# Designing a minibinder for a vacuolar ATPase F subunit

Our target is the vacuolar H+-transporting two-sector ATPase F subunit from Betaproteobacteria.

Target sequence: MTGPVYIGDEISAAGWRLTGVRVSTPGPGRETEAFASARGRASLVLVSAAVAARIDAAALSTAAGALTPLMLVLPDPQGEVETPGLAGRLRTQLGLEG

Starting binder: NQLKRANYWVLNVAKDYVDKDVAKDLLDAIDSGDPKKIRKALEKLRKAAKKARKKAEKSGDEEAARELSFLIMLISILIYMYKQLEKANS

Backbone model:
């Protein structure tokens, strides 16, 4: 068990790396593997929305239901305009209905 | 409930750097379940964390400054997420 891991693009990873967060920037087709590896070695896994979209849905669902490690899917910082459906995705991630 | 757990994670780390009042405000806000209250408490926490980071930088405490930079980034993301929830609820 150690601190947080960030999984996402190289540009965002550079910012997290400066804060001391371990980073993973998987290439296409390596996303689920990188995610599983991070879950085995971190207490908190931060996943970019773009990478999360390419992780196997079953793996994400299993991780979302697990007590440890905590997983948080981060909104895409690249969009200047709000993405349609963002609120729905955040509600699902947050467990808020109302 | 990933976001509620994330708020507690942030609170647990931040409590060592900020006044108890700021930490208590976030704890009370989380317990209320009100996204607007949580966002406002997170904004207070971010301000306090930035102040603590400046002190750590001036004193040469690089490890604390790095941890505070991590906290500030994570808090900023949580504030953004709560802002989106507030818009969706209106």
């Amino acid at each position: 068990m150690t601190g947080p891991v960030y999984i996402g693009d190289e540009i965002s990873a550079a910012g997290w790396r400066l804060t001391g967060v371990r980073v993973s920037t998987p290439g296409p087709g390596r996303e689920t593997e990188a995610f599983a590896s991070a879950r085995g070695r971190a207490s908190l896994v931060l996943v970019s929305a773009a990478v999360a979209a390419r992780i196997d849905a079953a793996a994400l669902s299993t991780a979302a239901g697990a007590l440890t490690p905590l997983m948080l899917v981060l909104p895409d910082p690249q969009g200047e305009v709000e993405t349609p459906g963002l609120a729905g995705r955040l509600r699902t991630q947050l467990g808020l209905e109302g | 409930n990933q976001l509620k757990r994330a708020n507690y994670w942030v609170l647990n780390v931040a409590k060592d750097y900020v006044d108890k009042d700021v930490a208590k405000d976030l704890l009370d806000a989380i317990d209320s379940g009100d996204p607007k209250k949580i966002r406002k408490a997170l904004e207070k926490l971010r301000k306090a964390a930035k102040k603590a980071r400046k002190k750590a930088e001036k004193s040469g405490d690089e490890e604390a400054a790095r941890e505070l930079s991590f906290l500030i980034m994570l808090i900023s993301i949580l504030i953004y997420m709560y802002k989106q929830l507030e818009k969706a609820n209106s």

Every structure and binding effect we discuss is a computer prediction, not a measurement.

## Round 1: W9Y

We begin in the binder's first helix, where W9 rests against target L44. The likely effect of W9Y is that binding gets much stronger. Tyrosine keeps L44, reaches target L70 and hydrogen-bonds to target S43. A smaller ring with a polar tip seems to suit this edge of the hydrophobic surface. Y9 joins the baseline, our best design so far.

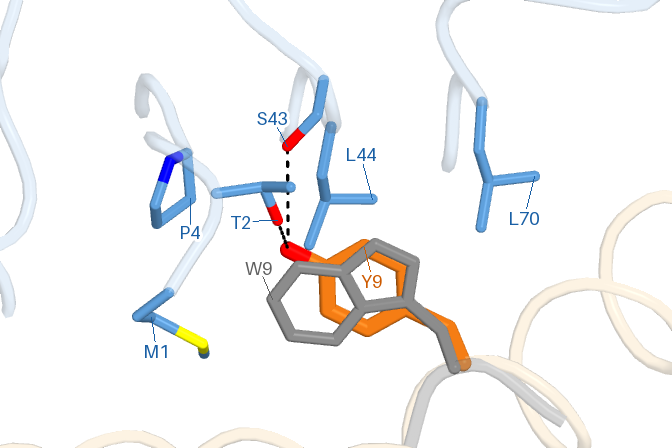
W9Y near target S43, L44 and L70, with the old side chain gray, the new one orange and target residues blue. In every panel, a dashed line is a polar contact in that particular model; the discussion ignores those that don't recur across predictions.

## Round 2: L78F and Y82A

In the fourth helix, L78 grazes target L72, and Y82 grazes target L94. This variant is thought to leave the binder far less able to bind. F78 does settle against target L72, but binder M81 loses that contact and Y9 loses its hydrogen bond. Perhaps the larger ring displaces its neighbors, though we cannot separate the two mutations.

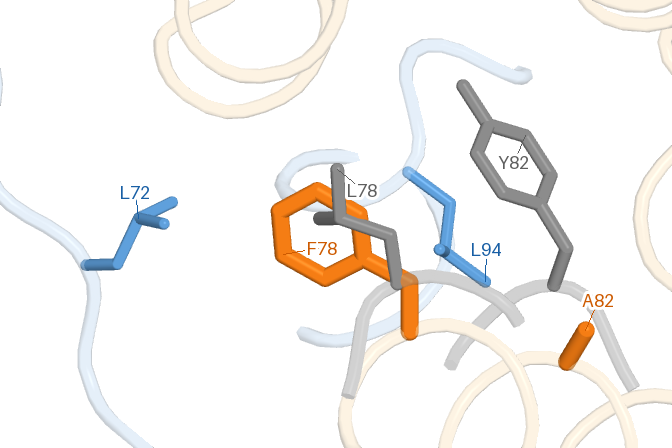
L78F and Y82A beside target L72 and L94.

## Round 3: M73P

M73, also in the fourth helix, lies across target G15, W16 and T19. The M73P variant shows much poorer predicted binding. Proline keeps only W16, and binder R66 loses target T19. The short ring probably covers too little surface and may distort the helix.

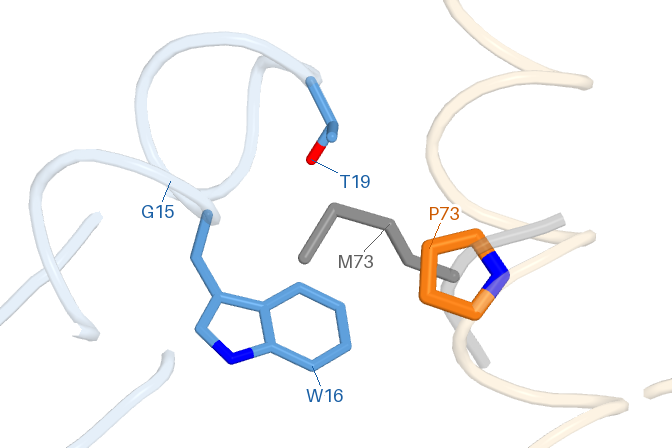
M73P with target G15, W16 and T19.

## Round 4: E67V, F70D and M81D

Along the same helix, E67 has no lasting target contact, F70 nestles among target P4, W16 and V21, and M81 meets target L72 and P75. The likely effect is that binding gets far weaker, and the complex cannot be modelled reliably. Putting charged aspartates against hydrophobic patches is a plausible cause.

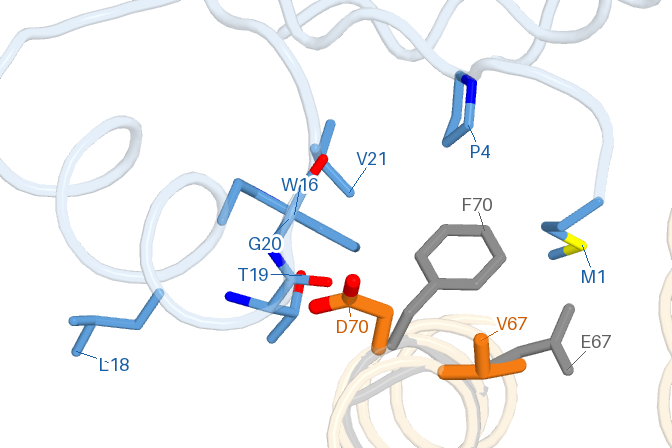
F70D and E67V laid onto the earlier design's pose, near target P4, W16, T19 and V21.

## Round 5: M73L

We return to M73 and its partners, target G15, W16 and T19. The M73L variant is thought to leave the binder much less able to bind. Leucine holds only W16, and binder M81 loses target L72. Leucine suits a helix, so its shorter reach may be the trouble in this setting.

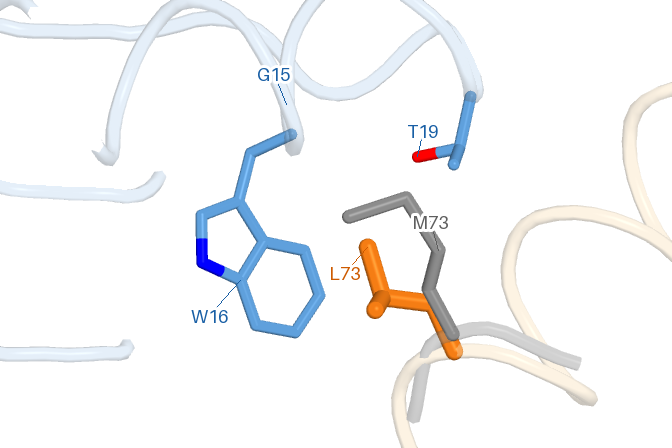
M73L with target G15, W16 and T19.

## Round 6: N1D and R66M

N1, at the binder's tip, brushes target Q93 and G95, while R66 in the fourth helix leans on target T19 and G20. This variant shows far poorer predicted binding. M66 keeps both partners, D1 loses touch, and binder M81 leaves target L72. These modest shifts hardly explain so large a drop.

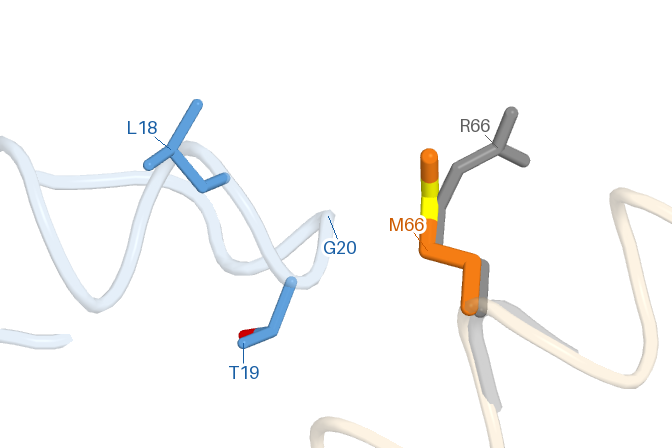
R66M near target L18, T19 and G20.

## Round 7: N1D and V13R

Now N1, lightly touching target Q93 and G95, changes along with V13, a first-helix residue outside the interface. The likely effect is that binding gets weaker. D1 skims target Q93, L94 and G95, and R13 skims target P4. These glancing contacts may not make up for Y9 losing target S43 and M81 losing target L72.

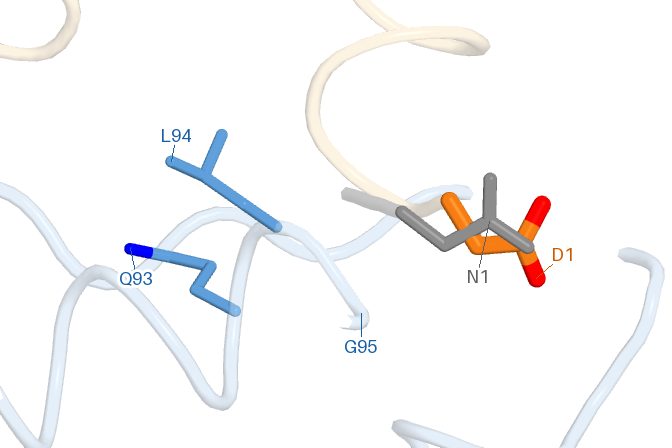
N1D near target Q93, L94 and G95.

## Round 8: N1D

Here is N1D alone, beside the same target Q93 and G95. It is thought to leave the binder less able to bind. Yet D1 forms backbone hydrogen bonds with target Q93 and L94, so the contacts don't explain the loss. We keep asparagine.

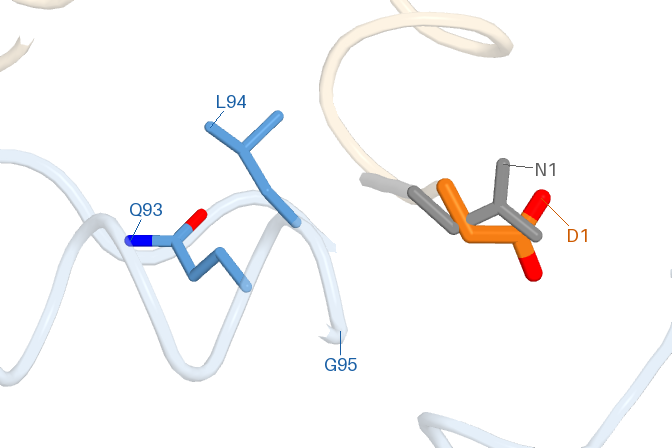
N1D on its own, with target Q93, L94 and G95.

## Round 9: N1I, R5W, E67N and A88V

R5, in the first helix, hydrogen-bonds to the backbone of target A66 and L67 and lies against target L67 and L70. N1 grazes target Q93 and G95, A88 grazes target R91, and E67 stands clear. This variant shows much poorer predicted binding, with no dependable placement on the target. Tryptophan probably cannot reproduce arginine's hydrogen bonds, but any of these mutations could contribute.

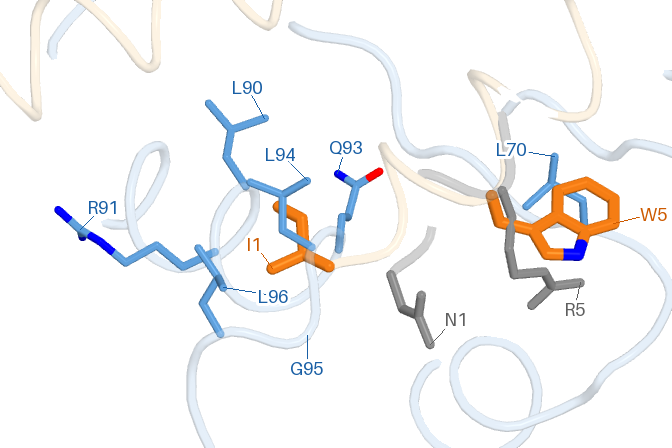
R5W and N1I laid onto the earlier design's pose, near target L70, Q93, L94 and G95.

## Round 10: E63D, M73L and I77W

E63 sits outside the interface, M73 spans target G15, W16 and T19, and I77, a turn further along the fourth helix, touches target W16 and L74. The likely effect is that binding gets stronger. L73 again holds only target W16, but W77 keeps isoleucine's partners and adds target P75 and P77. Aromatic rings sit well against prolines, which may offset the cost M73L carries alone, though I77W is never tested separately. All three mutations enter the baseline.

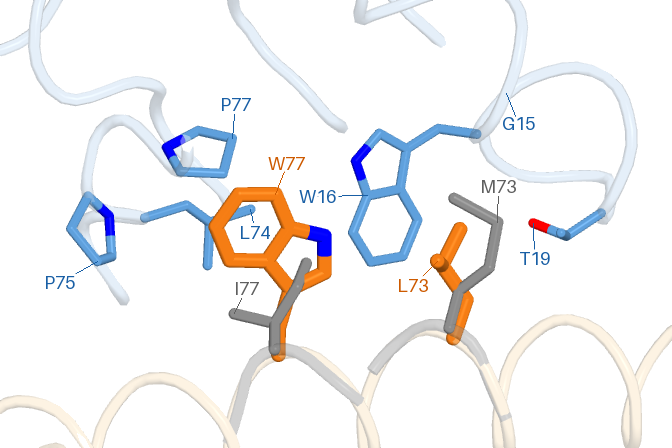
I77W and M73L with target G15, W16, T19, L74, P75 and P77.

## Round 11: A88R

A88, at the end of the fourth helix, lightly touches target A87 and R91. The A88R variant is thought to leave the binder far less able to bind, and its position on the target becomes uncertain. There may be little room here, and a positive charge could also repel target R91.

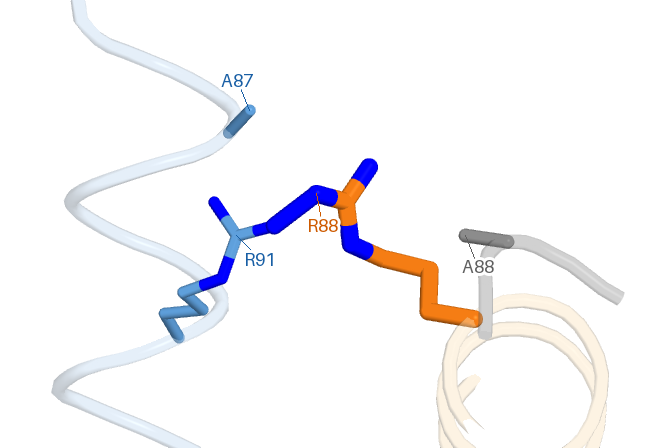
A88R beside target A87 and R91.

## Round 12: R5L, A6K, L73V and M81L

R5 bonds to the backbone of target A66 and L67, and A6 sits against target L72. L73 meets target W16, and M81 meets target L72, P75 and L90. This variant shows much poorer predicted binding, and no trustworthy complex emerges. Leucine cannot make arginine's side-chain hydrogen bonds, and lysine puts bulk and charge against a hydrophobic residue. Both are suspects, though neither is isolated.

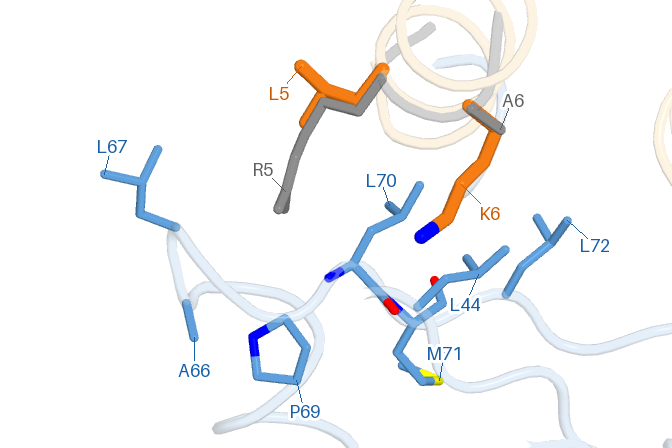
R5L and A6K laid onto the earlier design's pose, near target A66, L67, L70 and L72.

## Round 13: K20P and L27K

K20 and L27 lie in the second helix, away from the target. The likely effect of this pair is that binding gets stronger. Neither new residue reaches the target, but binder L74 now meets target W16, while binder L85 leaves target L96. The benefit is presumably indirect, perhaps through how the helices settle. Both mutations join the baseline.

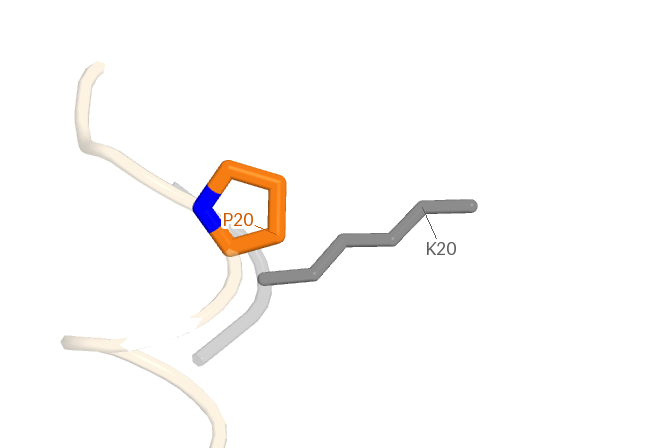
K20P, with no target residue close enough to draw.

## Round 14: S69G

S69, in the fourth helix, rests on target T19. The S69G variant is thought to leave the binder less able to bind. Glycine hardly reaches T19, binder Y80 loses its hydrogen bond to target D76, and binder M81 loses target L74. Removing the side chain probably loosens both the contact and the helix.

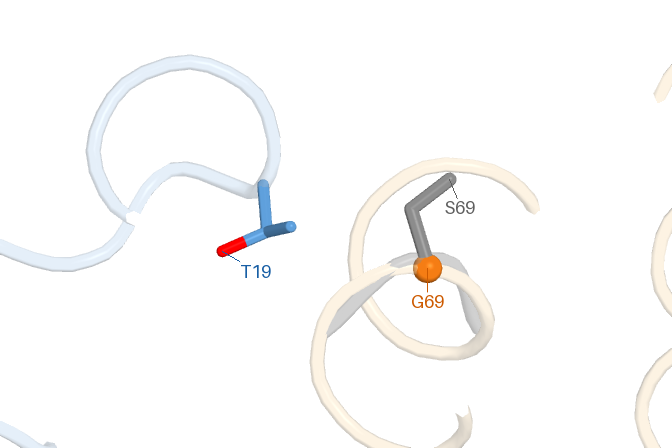
S69G beside target T19.

## Round 15: V13K, D31E, R66M and Y82T

V13 and D31 make no regular contact with the target, R66 lies against target T19 and G20, and Y82 touches target L94. This variant shows better predicted binding. M66 keeps arginine's partners, while K13, E31 and T82 stay out of the interface, and Y9 even loses its bond to target S43. The contacts don't explain the gain, and R66M also appears in round 6's setback. All four mutations go into the baseline.

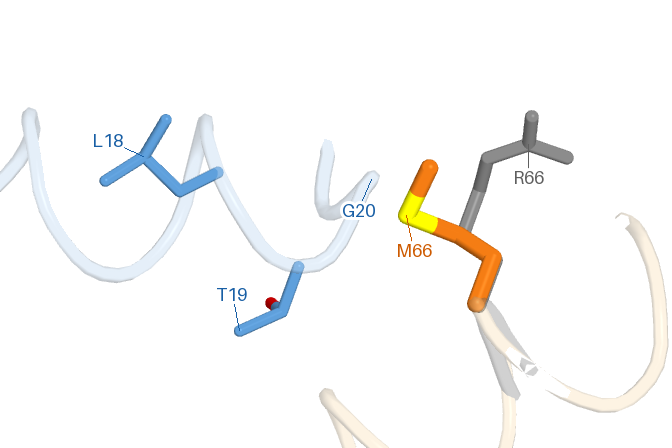
R66M near target L18, T19 and G20, with the old binder laid onto the new pose.

## Round 16: Y80N

Y80, in the fourth helix, lies along target P75, D76, P77, E80 and V81, hydrogen-bonding to the backbone of D76 and P77. The likely effect of Y80N is that binding gets far weaker. Asparagine keeps no stable contact. It is polar, but apparently too short to replace either the ring or its hydroxyl.

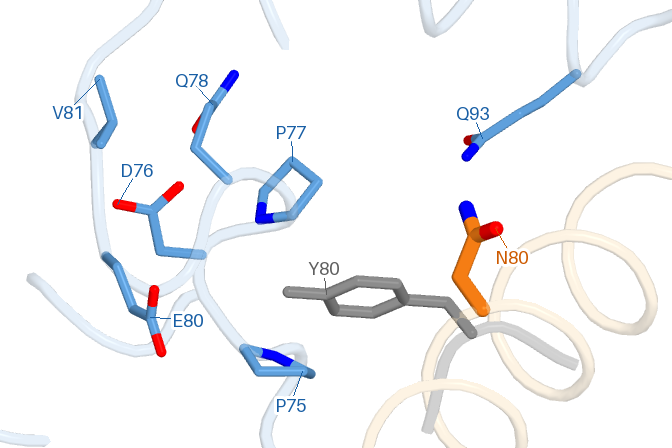
Y80N with target P75, D76, P77, E80 and V81.

## Round 17: Y9W, M66H and W77T

Y9 touches target L44 and L70, M66 touches target T19 and G20, and W77 covers target W16, L74, P75, P77 and V81. This variant is thought to leave the binder much less able to bind. W9 keeps tyrosine's partners, but H66 only brushes T19, T77 only brushes W16 and L74, and binder Y80 partly loses its hold. Lost hydrophobic coverage is a plausible reason, and Y9W also undoes round 1.

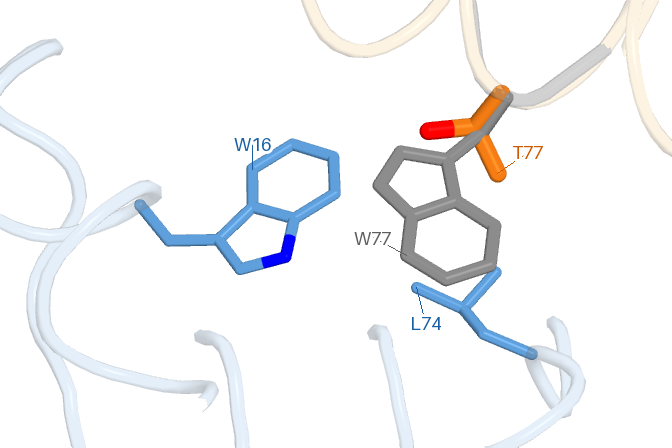
W77T near target W16 and L74, with the old binder laid onto the new pose.

## Round 18: R5W, R53Y and S69L

R5 bonds to the backbone of target A66 and L67 and touches target L70. S69 meets target T19, while R53, in the third helix, is outside the interface. This variant shows far poorer predicted binding, and its docking is unreliable. Every variant that replaces R5 fares this way, which suggests an anchor, although other mutations always come along.

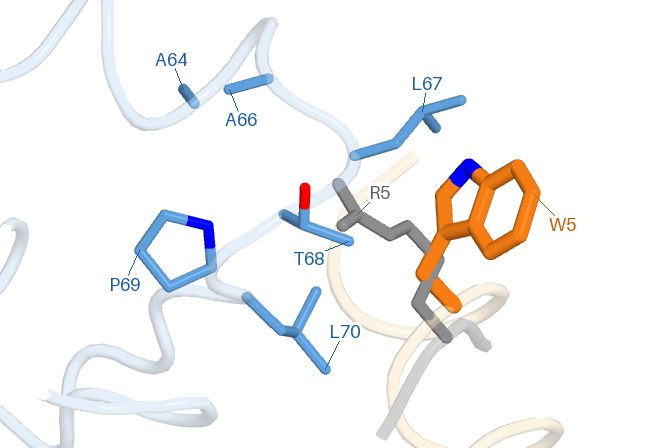
R5W near target A66, L67 and L70.

## What this target wants

Our best design is the baseline from round 15. It carries W9Y, V13K, K20P, L27K, D31E, E63D, R66M, M73L, I77W and Y82T, and is predicted to bind far better than the start, with a confidently modelled interface.

Final binder: NQLKRANYYVLNKAKDYVDPDVAKDLKDAIESGDPKKIRKALEKLRKAAKKARKKAEKSGDEDAAMELSFLILLISWLIYMTKQLEKANS

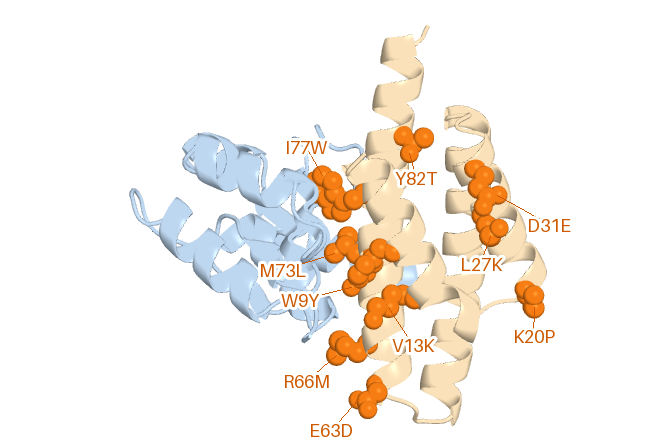
The final complex, with the target pale blue, the binder pale orange and side chains that differ from the start as orange spheres.

The predictions favor two helices presenting a largely hydrophobic face. On the first, they favor arginine at 5 for the backbone of target A66 and L67, a small alanine at 6 against target L72, and tyrosine at 9 over target L44 and L70. Y9's bond to target S43 appears dispensable.

On the fourth helix, the favored designs surround target W16 with F70, L73, L74 and W77, while M66 and S69 meet target T19. Large aromatics at 77 and 80 cover the target loop around P75 and P77, with tyrosine at 80 also bonding to its backbone, and M81 reaches target L72 and P75. The clearest evidence, from single mutations, is for Y9, S69 and Y80.

The predictions argue against aspartate at 1, glycine at 69, proline at 73, arginine at 88 and shortening 73 on its own. Less directly, they discourage replacing R5, shrinking W77, or putting charge at 6, 70 or 81.